# Reading an Antibody Interface on NIP7, One Edit at a Time

The target is the PUA domain of the rat 60S ribosome subunit biogenesis protein NIP7 homolog.

Target sequence: KYKVWIKPGAEQSFLYGNHVLKSGLGRITENTSQYQGVVVYSMADVPLGFGVAAKSTQDCRKVDPMAIVVFHQADIG

Starting antibody, heavy chain (HC) and light chain (LC), each numbered sequentially: VH: QVQLQQSGAELVKPGASVKLSCKASGYTFTADLMYWVKQRPGQGLEWIGEIIPLFDKTNFNEKFKSKATLTVDKSSSTAYMQLSSLTSEDSAVYYCTRGELLDYWGQGTLVTVSA VL: DIQMTQSPASLSVSVGETVTITCRASENISDYLAWYQQKQGKSPQLLVYAADSLRDGVPSRFSGSGSGTQYSLKINSLQSEDFGSYYCQHNLKKPGTFGGGTKLEIK

Modelled complex:
């Protein structure tokens, strides 16, 4: 299962339907491909919703803080 | 280098339509989103809408829903905005800009609506 | 929609002075606030994101601050290239609305 964990500062934005930026990325599962469906979690392992990886795991390490890393699809809010 | 190159100035008549283009380079076009922003002379900035090229999915400011149509051509990494039923209120500079933070902006396209 | 009230609308200042521009949101925007600079005849450029994070390449004389509904952009020791218009924008939820702008003019 492919997962993304986002930082506390990004949670409210995600729950409003915004996409996840690199600056809000906490963790991502290894070998997540670009455009892969992911489950989005808080850093406290609370599920927040679903998204699509905009970047692969490898690319997430290289992009600038303002780049989108996950496109929002759905959330619990 | 991320660049957004917009089409040239347009002089058009009331009631016509115009299609503006924004060619993106320096990043993966489908891995981000494109915003469109309106600025009338001496006035502030207004968000028109956005498109996510990967999904061909749009979201509009309600004020512009019936005025603007957003499309993309993924093969040429180009975003388009069509403005319909033009009036003098549509005379403005229109910008394309990238991402949730609007970190890169095109140079703007001046649209002048005149009889 | 969240309204952004920006003040002052214009400001005449001299090189070397310190300037503060303020932005009030109609509801808590939780630091989801950006500042843009638009020089005469140019497109806007991002200066600050997340209320206080300076974009790479922006001079350190610029700083953002604030929280909740009240935010400020400060320019220390104003330089001649800083004249132009400044806009705030919230990006908490859509539509991300802009403040009305502040025109910074040479005295």
């Amino acid at each position: 299962k492919y997962k993304v964990w986002i930082k506390p500062g990004a949670e409210q934005s995600f729950l409003y339907g915004n996409h996840v930026l690199k600056s809000g990325l906490g963790r991502i599962t290894e070998n997540t491909s670009q455009y892969q469906g992911v489950v989005v979690y808080s850093m406290a392992d609370v599920p927040l919703g679903f998204g699509v990886a905009a970047k692969s795991t490898q690319d997430c390490r290289k992009v600038d803080p303002m780049a989108i890393v996950v496109f929002h699809q759905a959330d619990i809010g | 280098q991320v660049q957004l190159q917009q089409s040239g100035a347009e002089l058009v008549k009331p009631g016509a339509s115009v299609k503006l283009s924004c060619k993106a380079s320096g990043y993966t076009f489908t891995a981000d989103l494109m915003y469109w922003v309106k600025q009338r002379p001496g006035q502030g900035l207004e968000w028109i809408g956005e498109i996510i090229p990967l999904f061909d999915k749009t979201n509009f400011n309600e004020k512009f829903k019936s005025k603007a149509t957003l499309t993309v051509d993924k093969s040429s990494s180009t975003a388009y905005m069509q403005l319909s039923s033009l009036t003098s209120e549509d005379s403005a500079v229109y910008y394309c800009t990238r991402g949730e933070l609007l970190d890169y902006w095109g140079q703007g396209t001046l649209v002048t609506v005149s009889a | 929609d969240i309204q952004m009230t920006q003040s002052p609308a214009s400001l005449s200042v001299s090189v070397g002075e310190t300037v503060t521009i303020t932005c009030r949101a109609s509801e808590n925007i939780s630091d989801y606030l950006a500042w843009y600079q638009q020089k005469q005849g140019k497109s806007p450029q991002l200066l600050v994101y997340a209320a206080d994070s300076l974009r790479d390449g922006v001079p350190s004389r610029f700083s953002g601050s604030g929280s909740g509904t009240q935010y400020s952009l400060k320019i220390n020791s104003l330089q001649s290239e800083d004249f132009g218009s400044y806009y705030c924008q919230h990006n908490l939820k859509k539509p991300g609305t802009f403040g009305g702008g502040t025109k910074l003019e040479i005295k």

All structures and binding effects described here are computed predictions, not laboratory measurements.

## 1. LC K94H

The starting design is the first incumbent. K94 lies in CDR-L3. What happens if its long, charged side chain becomes a histidine ring?

Result: The mutant ranks worse, and the incumbent stays. K94 makes only slight contact with target N18, and the model cannot place H94 with confidence. With so little contact to lose, the interface does not explain the drop.

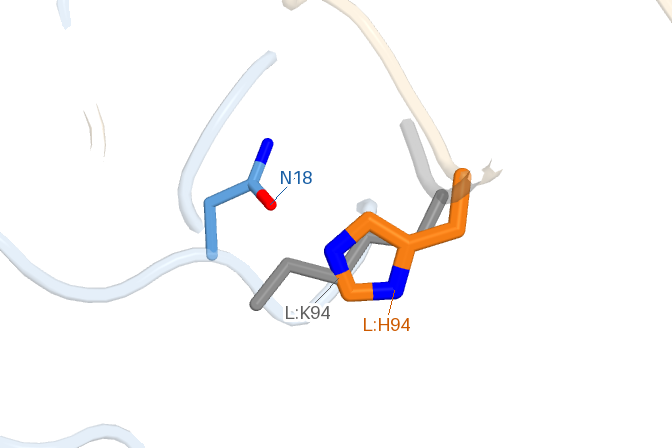
LC K94H, with the old side chain in gray, the new one in orange and target residue N18 in blue. Dashes in these pictures mark polar contacts in a single prediction; the text follows the consensus of the predictions, so the two can differ.

## 2. HC R98S

R98 sits in CDR-H3. Does the design need this large, positively charged side chain, or will a small serine do?

Result: Predicted binding is weaker with S98, so R98 stays. Neither residue holds a steady contact with the target, so the contacts leave this result unexplained. A residue can evidently matter to the prediction without touching the target.

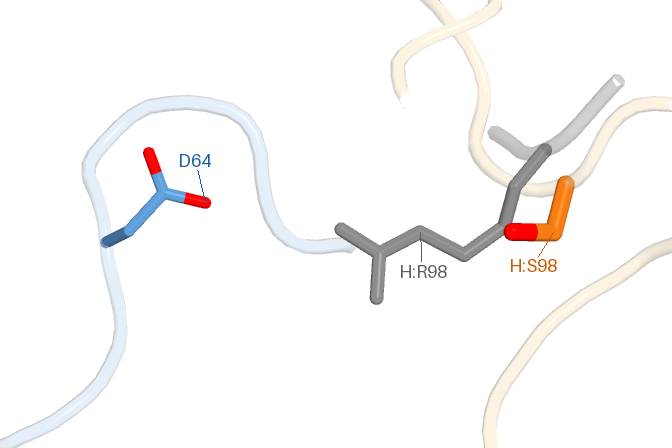
HC R98S, drawn with target residue D64.

## 3. HC A31V/L54S

Two heavy-chain loops change together here: A31 in CDR-H1 gains bulk, while L54 in CDR-H2 becomes small and polar. How does the pair fare?

Result: This mutant ranks far worse, and neither edit is kept. In the incumbent, the backbone of A31 hydrogen-bonds to target K55, and L54 packs against target Y35 and F71. Neither new residue is placed confidently. Losing leucine's greasy surface beside two aromatic residues is a plausible cost, but the pair cannot say which edit does the damage.

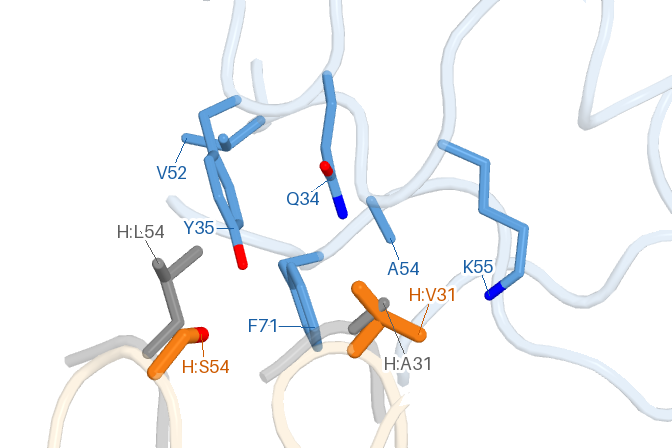
HC A31V/L54S, drawn with target residues Q34, Y35, V52, A54, K55 and F71.

## 4. LC Y49R/R55G

Y49 is a light-chain framework residue and R55 belongs to CDR-L2. What if the first becomes arginine and the second loses its side chain altogether?

Result: The mutant is expected to be a far weaker binder, and the incumbent is unchanged. Y49 and R55 both pack against target M66, but neither replacement has a reliable predicted position. The likely cost is the loss of side-chain cover over this hydrophobic methionine. The two edits' shares cannot be separated.

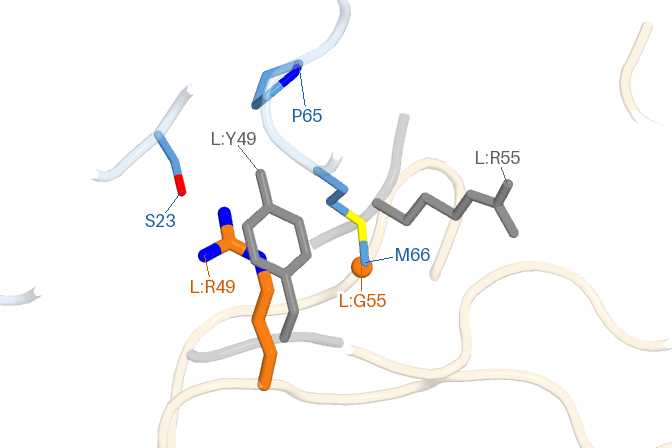
LC Y49R/R55G, drawn with target residues S23, P65 and M66.

## 5. HC L101M/LC L92Y

Now one edit falls in each chain: L101 in CDR-H3 becomes methionine, and L92 in CDR-L3 becomes tyrosine. Can these positions accept a different hydrophobic shape?

Result: The mutant ranks about level with the incumbent, which stays. M101 still packs on target L21 and M66. Y92 still packs on target Q12 and Y16, and its backbone keeps the hydrogen bond to N18. Elsewhere, LC S30 loses its hydrogen bond to target Q12, and HC D103 is no longer close to the like-charged target D64. The preserved packing fits the level ranking, since both new side chains remain largely hydrophobic.

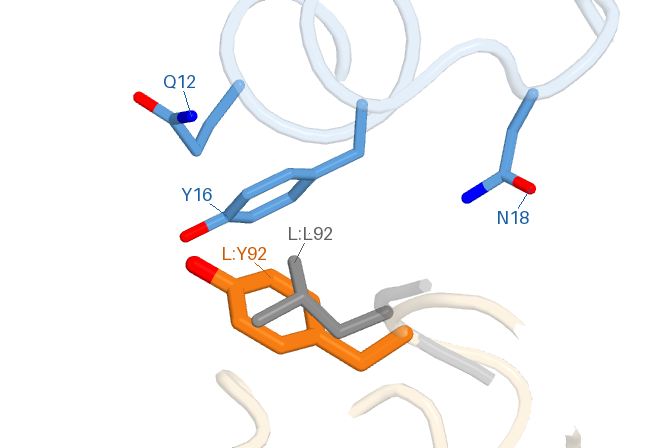
LC L92Y, drawn with target residues Q12, Y16 and N18.

## 6. HC L54I

L54 in CDR-H2 returns, this time alone. Isoleucine has the same size and greasiness but branches differently. Does the shape matter?

Result: Hardly at all; the two designs rank about the same, and L54 stays. The leucine packs on target Y35 and F71, whereas I54 keeps only the Y35 contact. Retaining a hydrophobic side chain may be enough to offset the lost contact.

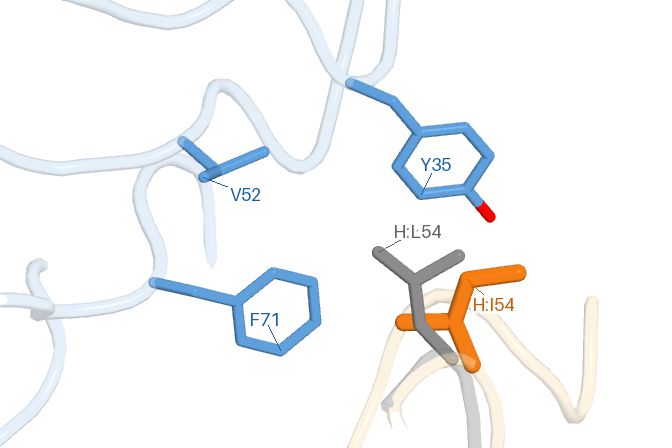
HC L54I, drawn with target residues Y35, V52 and F71.

## 7. HC E100Q

E100 is in CDR-H3. Glutamine is nearly the same size as glutamate but carries no charge. What does neutralizing this position do?

Result: The mutant ranks better and becomes the new incumbent, so Q100 is carried forward. The side chain at 100 hydrogen-bonds to the backbone of target H19 both before and after. Its packing shifts from target H19, L21 and I68 to N18, H19 and L21. The close approach of like-charged HC D103 and target D64 also disappears. Removing a negative charge while keeping the hydrogen bond is a reasonable explanation for the gain.

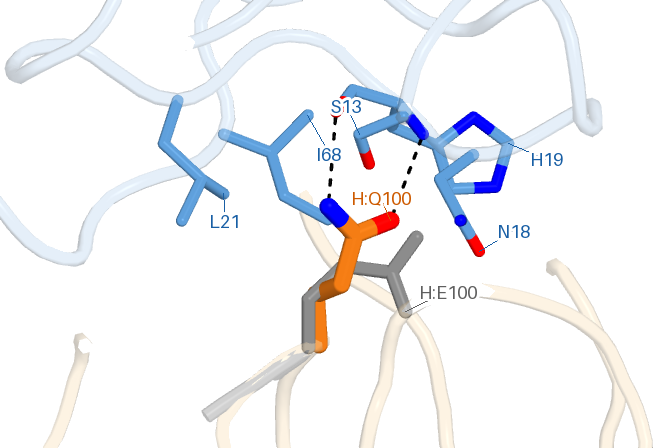
HC E100Q, drawn with target residues S13, N18, H19, L21 and I68.

## 8. HC L33A/I52V

L33 in CDR-H1 and I52 in CDR-H2 are both trimmed, to alanine and valine. Does removing hydrophobic bulk hurt or help?

Result: The mutant ranks far better, and both edits join Q100 in the new incumbent. L33 packs on target H19 and I68, while A33 only grazes them and F71. V52 keeps the packing on F71. Two hydrogen bonds appear: HC E50 to target H19, and the LC K94 side chain to the backbone of target G17. The smaller side chains may give E50 room to reach H19, though credit cannot be divided between them.

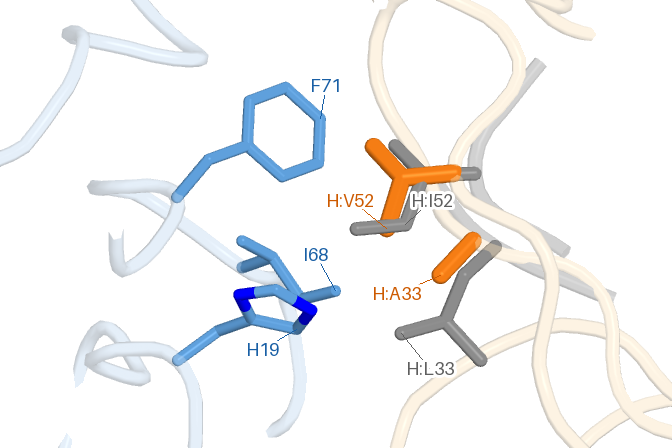
HC L33A/I52V, drawn with target residues H19, I68 and F71.

## 9. HC A33T

Position 33 now holds alanine. Would threonine, slightly larger and polar, make better use of the space?

Result: Predicted binding is weaker, and A33 stays. T33 packs more fully on target H19, I68 and F71 than alanine does, yet HC D103 loses its packing on target M66. Even modest extra bulk seems unwelcome here, despite the closer local contact.

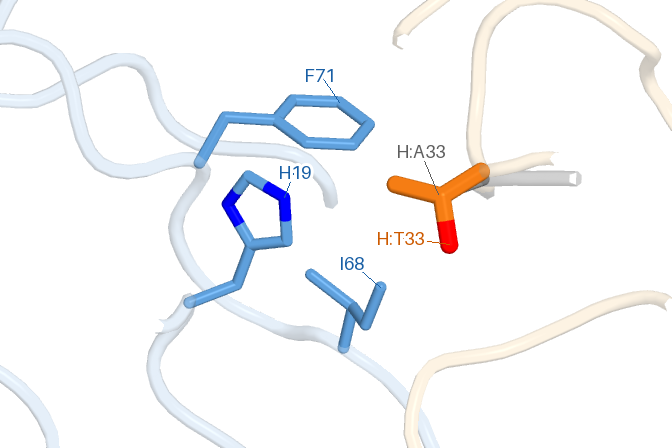
HC A33T, drawn with target residues H19, I68 and F71.

## 10. HC V52Y/L54S

In CDR-H2, V52 becomes a large aromatic tyrosine while L54 becomes a small polar serine. Can one edit make up for the other?

Result: The mutant ranks far worse, and the incumbent holds. On paper there is much to like: Y52 packs on target H19 and F71, and its side chain hydrogen-bonds to the backbone of H72. The backbone of HC T30 also gains a hydrogen bond to target Y35. S54, however, keeps L54's packing on Y35 but loses that on F71. The gained contacts plainly do not predict the ranking, and the pair does not reveal which edit is at fault.

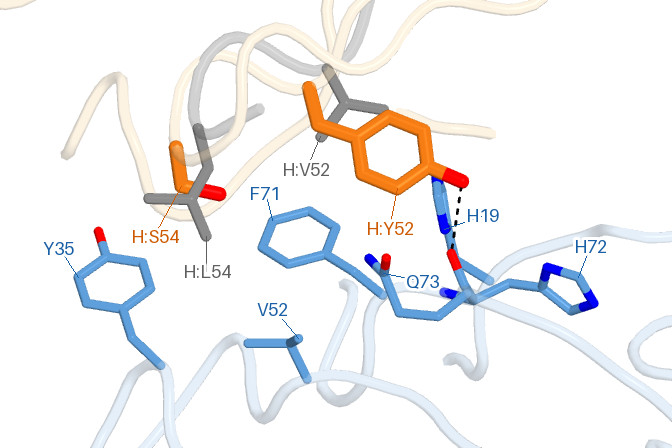
HC V52Y/L54S, drawn with target residues H19, Y35, V52, F71, H72 and Q73.

## 11. HC F55L

F55 sits near the tip of CDR-H2. Is its aromatic ring needed, or is a smaller greasy side chain enough?

Result: The two designs rank about equally, and F55 stays. The phenylalanine packs on target V52, F71 and Q73; L55 touches those residues and H72 only lightly. The ring's broader packing appears to add little to the prediction.

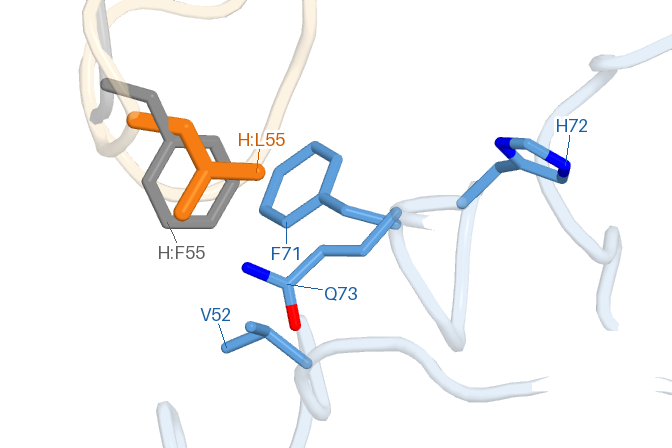
HC F55L, drawn with target residues V52, F71, H72 and Q73.

## 12. LC K94T

K94 in CDR-L3 comes up again, now in the improved incumbent. What if it becomes threonine, which is short and uncharged?

Result: There is no clear change in rank, and K94 stays. The lysine side chain's hydrogen bond to the backbone of target G17 is lost, and T94 has no steady contact in its place. That bond therefore seems to contribute little by itself.

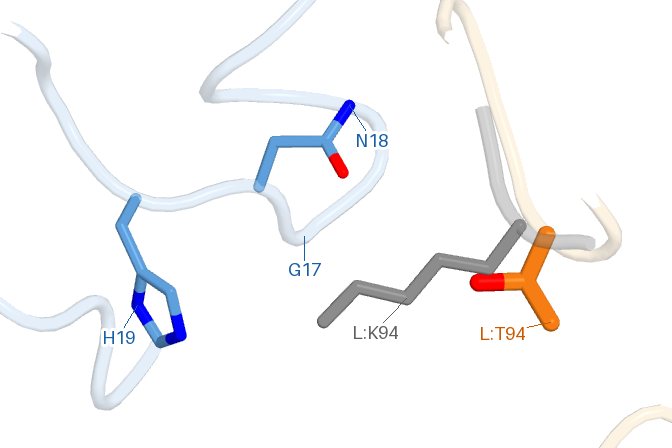
LC K94T, drawn with target residues G17, N18 and H19.

## 13. HC T28N

T28 is at the edge of CDR-H1. Asparagine offers a different polar group. Does that change anything?

Result: The mutant is expected to bind about as well as the incumbent, which is kept. T28 brushes target Y35, whereas N28 hydrogen-bonds to it. One more polar contact at this edge brings no visible benefit, perhaps because HC T30 already hydrogen-bonds to Y35.

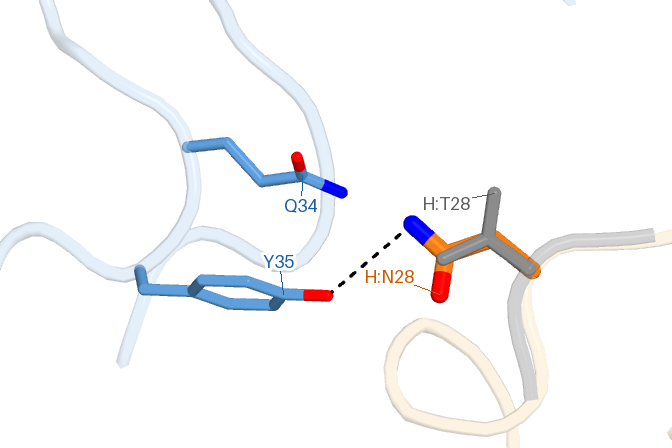
HC T28N, drawn with target residues Q34 and Y35.

## 14. LC Y32T

Y32 lies in CDR-L1. How much depends on this large aromatic side chain, if threonine takes its place?

Result: Little, it seems: the ranking is about the same, and Y32 stays. The tyrosine side chain hydrogen-bonds to the backbone of target G9 and packs on S13. T32 does neither steadily, but the backbone of LC N91 gains a hydrogen bond to target N18, which may partly compensate.

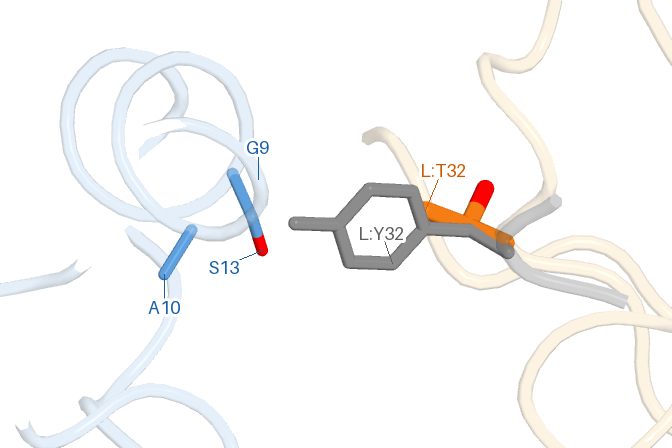
LC Y32T, drawn with target residues G9, A10 and S13.

## 15. HC V52Y

This edit has appeared in a pair. What does tyrosine at position 52 do alone, with L54 left in place?

Result: The mutant ranks far worse, so V52 stays. Y52 packs on target H19 instead of F71. HC E50 loses its hydrogen bond to H19, and HC Q100 loses its packing on I68, while HC D32 gains packing on I68. Tyrosine's bulk probably disturbs its neighbors, and this edit alone is enough for a large predicted loss.

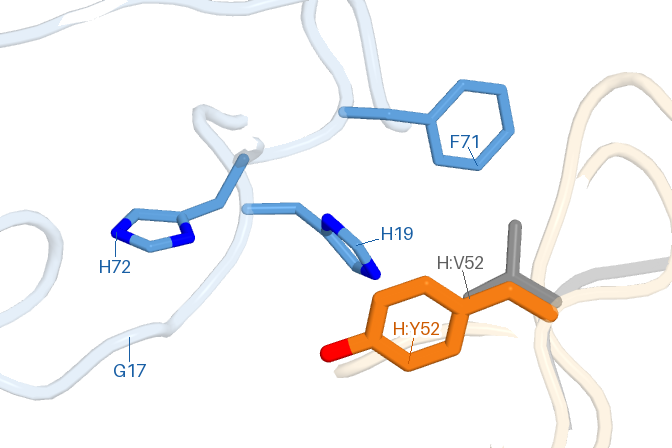
HC V52Y, drawn with target residues G17, H19, F71 and H72.

## 16. HC A33F/Q100H

Both edits introduce rings, at A33 in CDR-H1 and Q100 in CDR-H3. Can the interface accommodate them?

Result: The mutant ranks far lower, and the incumbent remains. F33 packs on target H19 and I68. H100 moves to target M66 and A67, giving up Q100's packing and its side chain's hydrogen bond to the H19 backbone. HC A31, L101 and D103 lose their contacts with target K55, L21 and M66 respectively, while HC K57 gains a hydrogen bond to H72. Added bulk is a likely cause, but the two edits remain entangled.

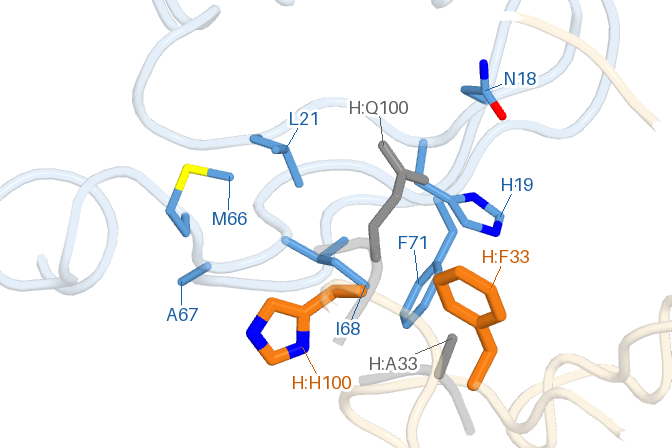
HC A33F/Q100H, drawn with target residues N18, H19, L21, M66, A67, I68 and F71.

## 17. HC F55K/D103Q

F55 in CDR-H2 becomes a charged lysine, and D103 in CDR-H3 loses its charge as glutamine. Does the pair shift the balance?

Result: The mutant ranks about level, and neither edit is adopted. K55 only grazes target V52, Q103 still packs on target M66, and LC L46 loses its packing there. Position 55 again looks tolerant, although a paired edit could hide small opposing effects.

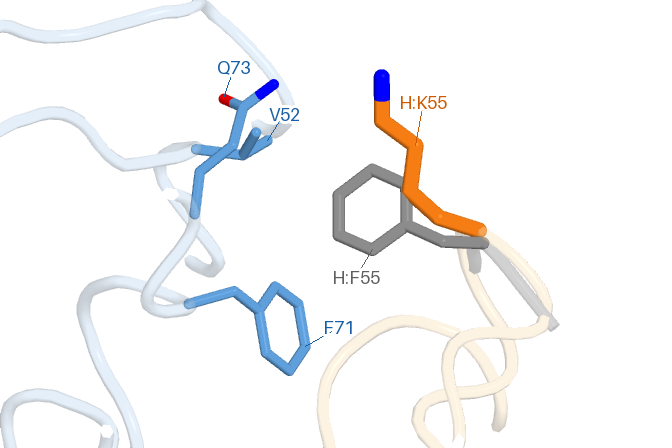
HC F55K, drawn with target residues V52, F71 and Q73.

## The best design

The best design is the mutant from trial 8, carrying HC E100Q/L33A/I52V. It ranks far better than the starting antibody.

Final sequence: VH: QVQLQQSGAELVKPGASVKLSCKASGYTFTADAMYWVKQRPGQGLEWIGEIVPLFDKTNFNEKFKSKATLTVDKSSSTAYMQLSSLTSEDSAVYYCTRGQLLDYWGQGTLVTVSA VL: DIQMTQSPASLSVSVGETVTITCRASENISDYLAWYQQKQGKSPQLLVYAADSLRDGVPSRFSGSGSGTQYSLKINSLQSEDFGSYYCQHNLKKPGTFGGGTKLEIK

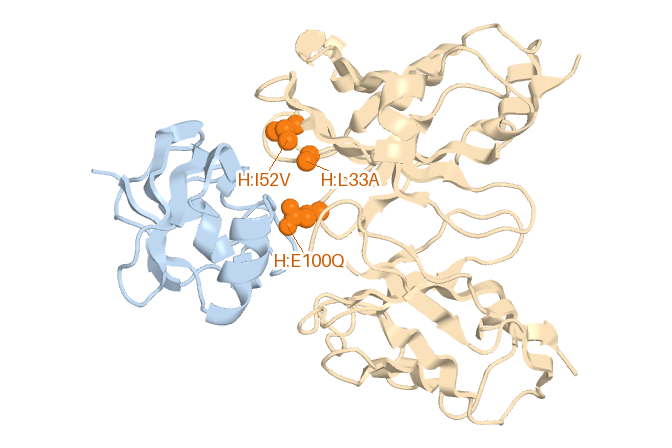
The whole final complex, with the target in pale blue, the binder in pale orange, and the side chains that differ from the start as orange spheres.

## What this target wants from a binder

The predictions favor a compact heavy-chain center around target H19, I68 and F71. HC 33 should stay small: alanine outranks threonine, and phenylalanine appears only in a far worse pair. HC 52 suits a modest aliphatic side chain that packs on F71, and tyrosine there should be avoided. Whether valine beats isoleucine is unresolved, because it arrived together with L33A.

At HC 100, a neutral side chain that hydrogen-bonds to the H19 backbone is favored, and glutamine outranks glutamate. HC 54 accepts leucine or isoleucine; serine is suspect, but was tried only in pairs. HC 101 and LC 92 appear to accept other largely hydrophobic side chains, judging from one joint test.

Around target M66, the safer course is to keep LC Y49 and R55, since changing both is costly. HC R98 also deserves keeping, for reasons the contacts do not show. HC 28, HC 55 and LC 32 look more forgiving. LC 94 tolerates threonine in the improved design, but histidine ranked worse in the original.

Above all, the predictions warn against judging an edit by the contacts it adds. Tyrosine at HC 52 and threonine at HC 33 both gain local contacts, yet both rank lower.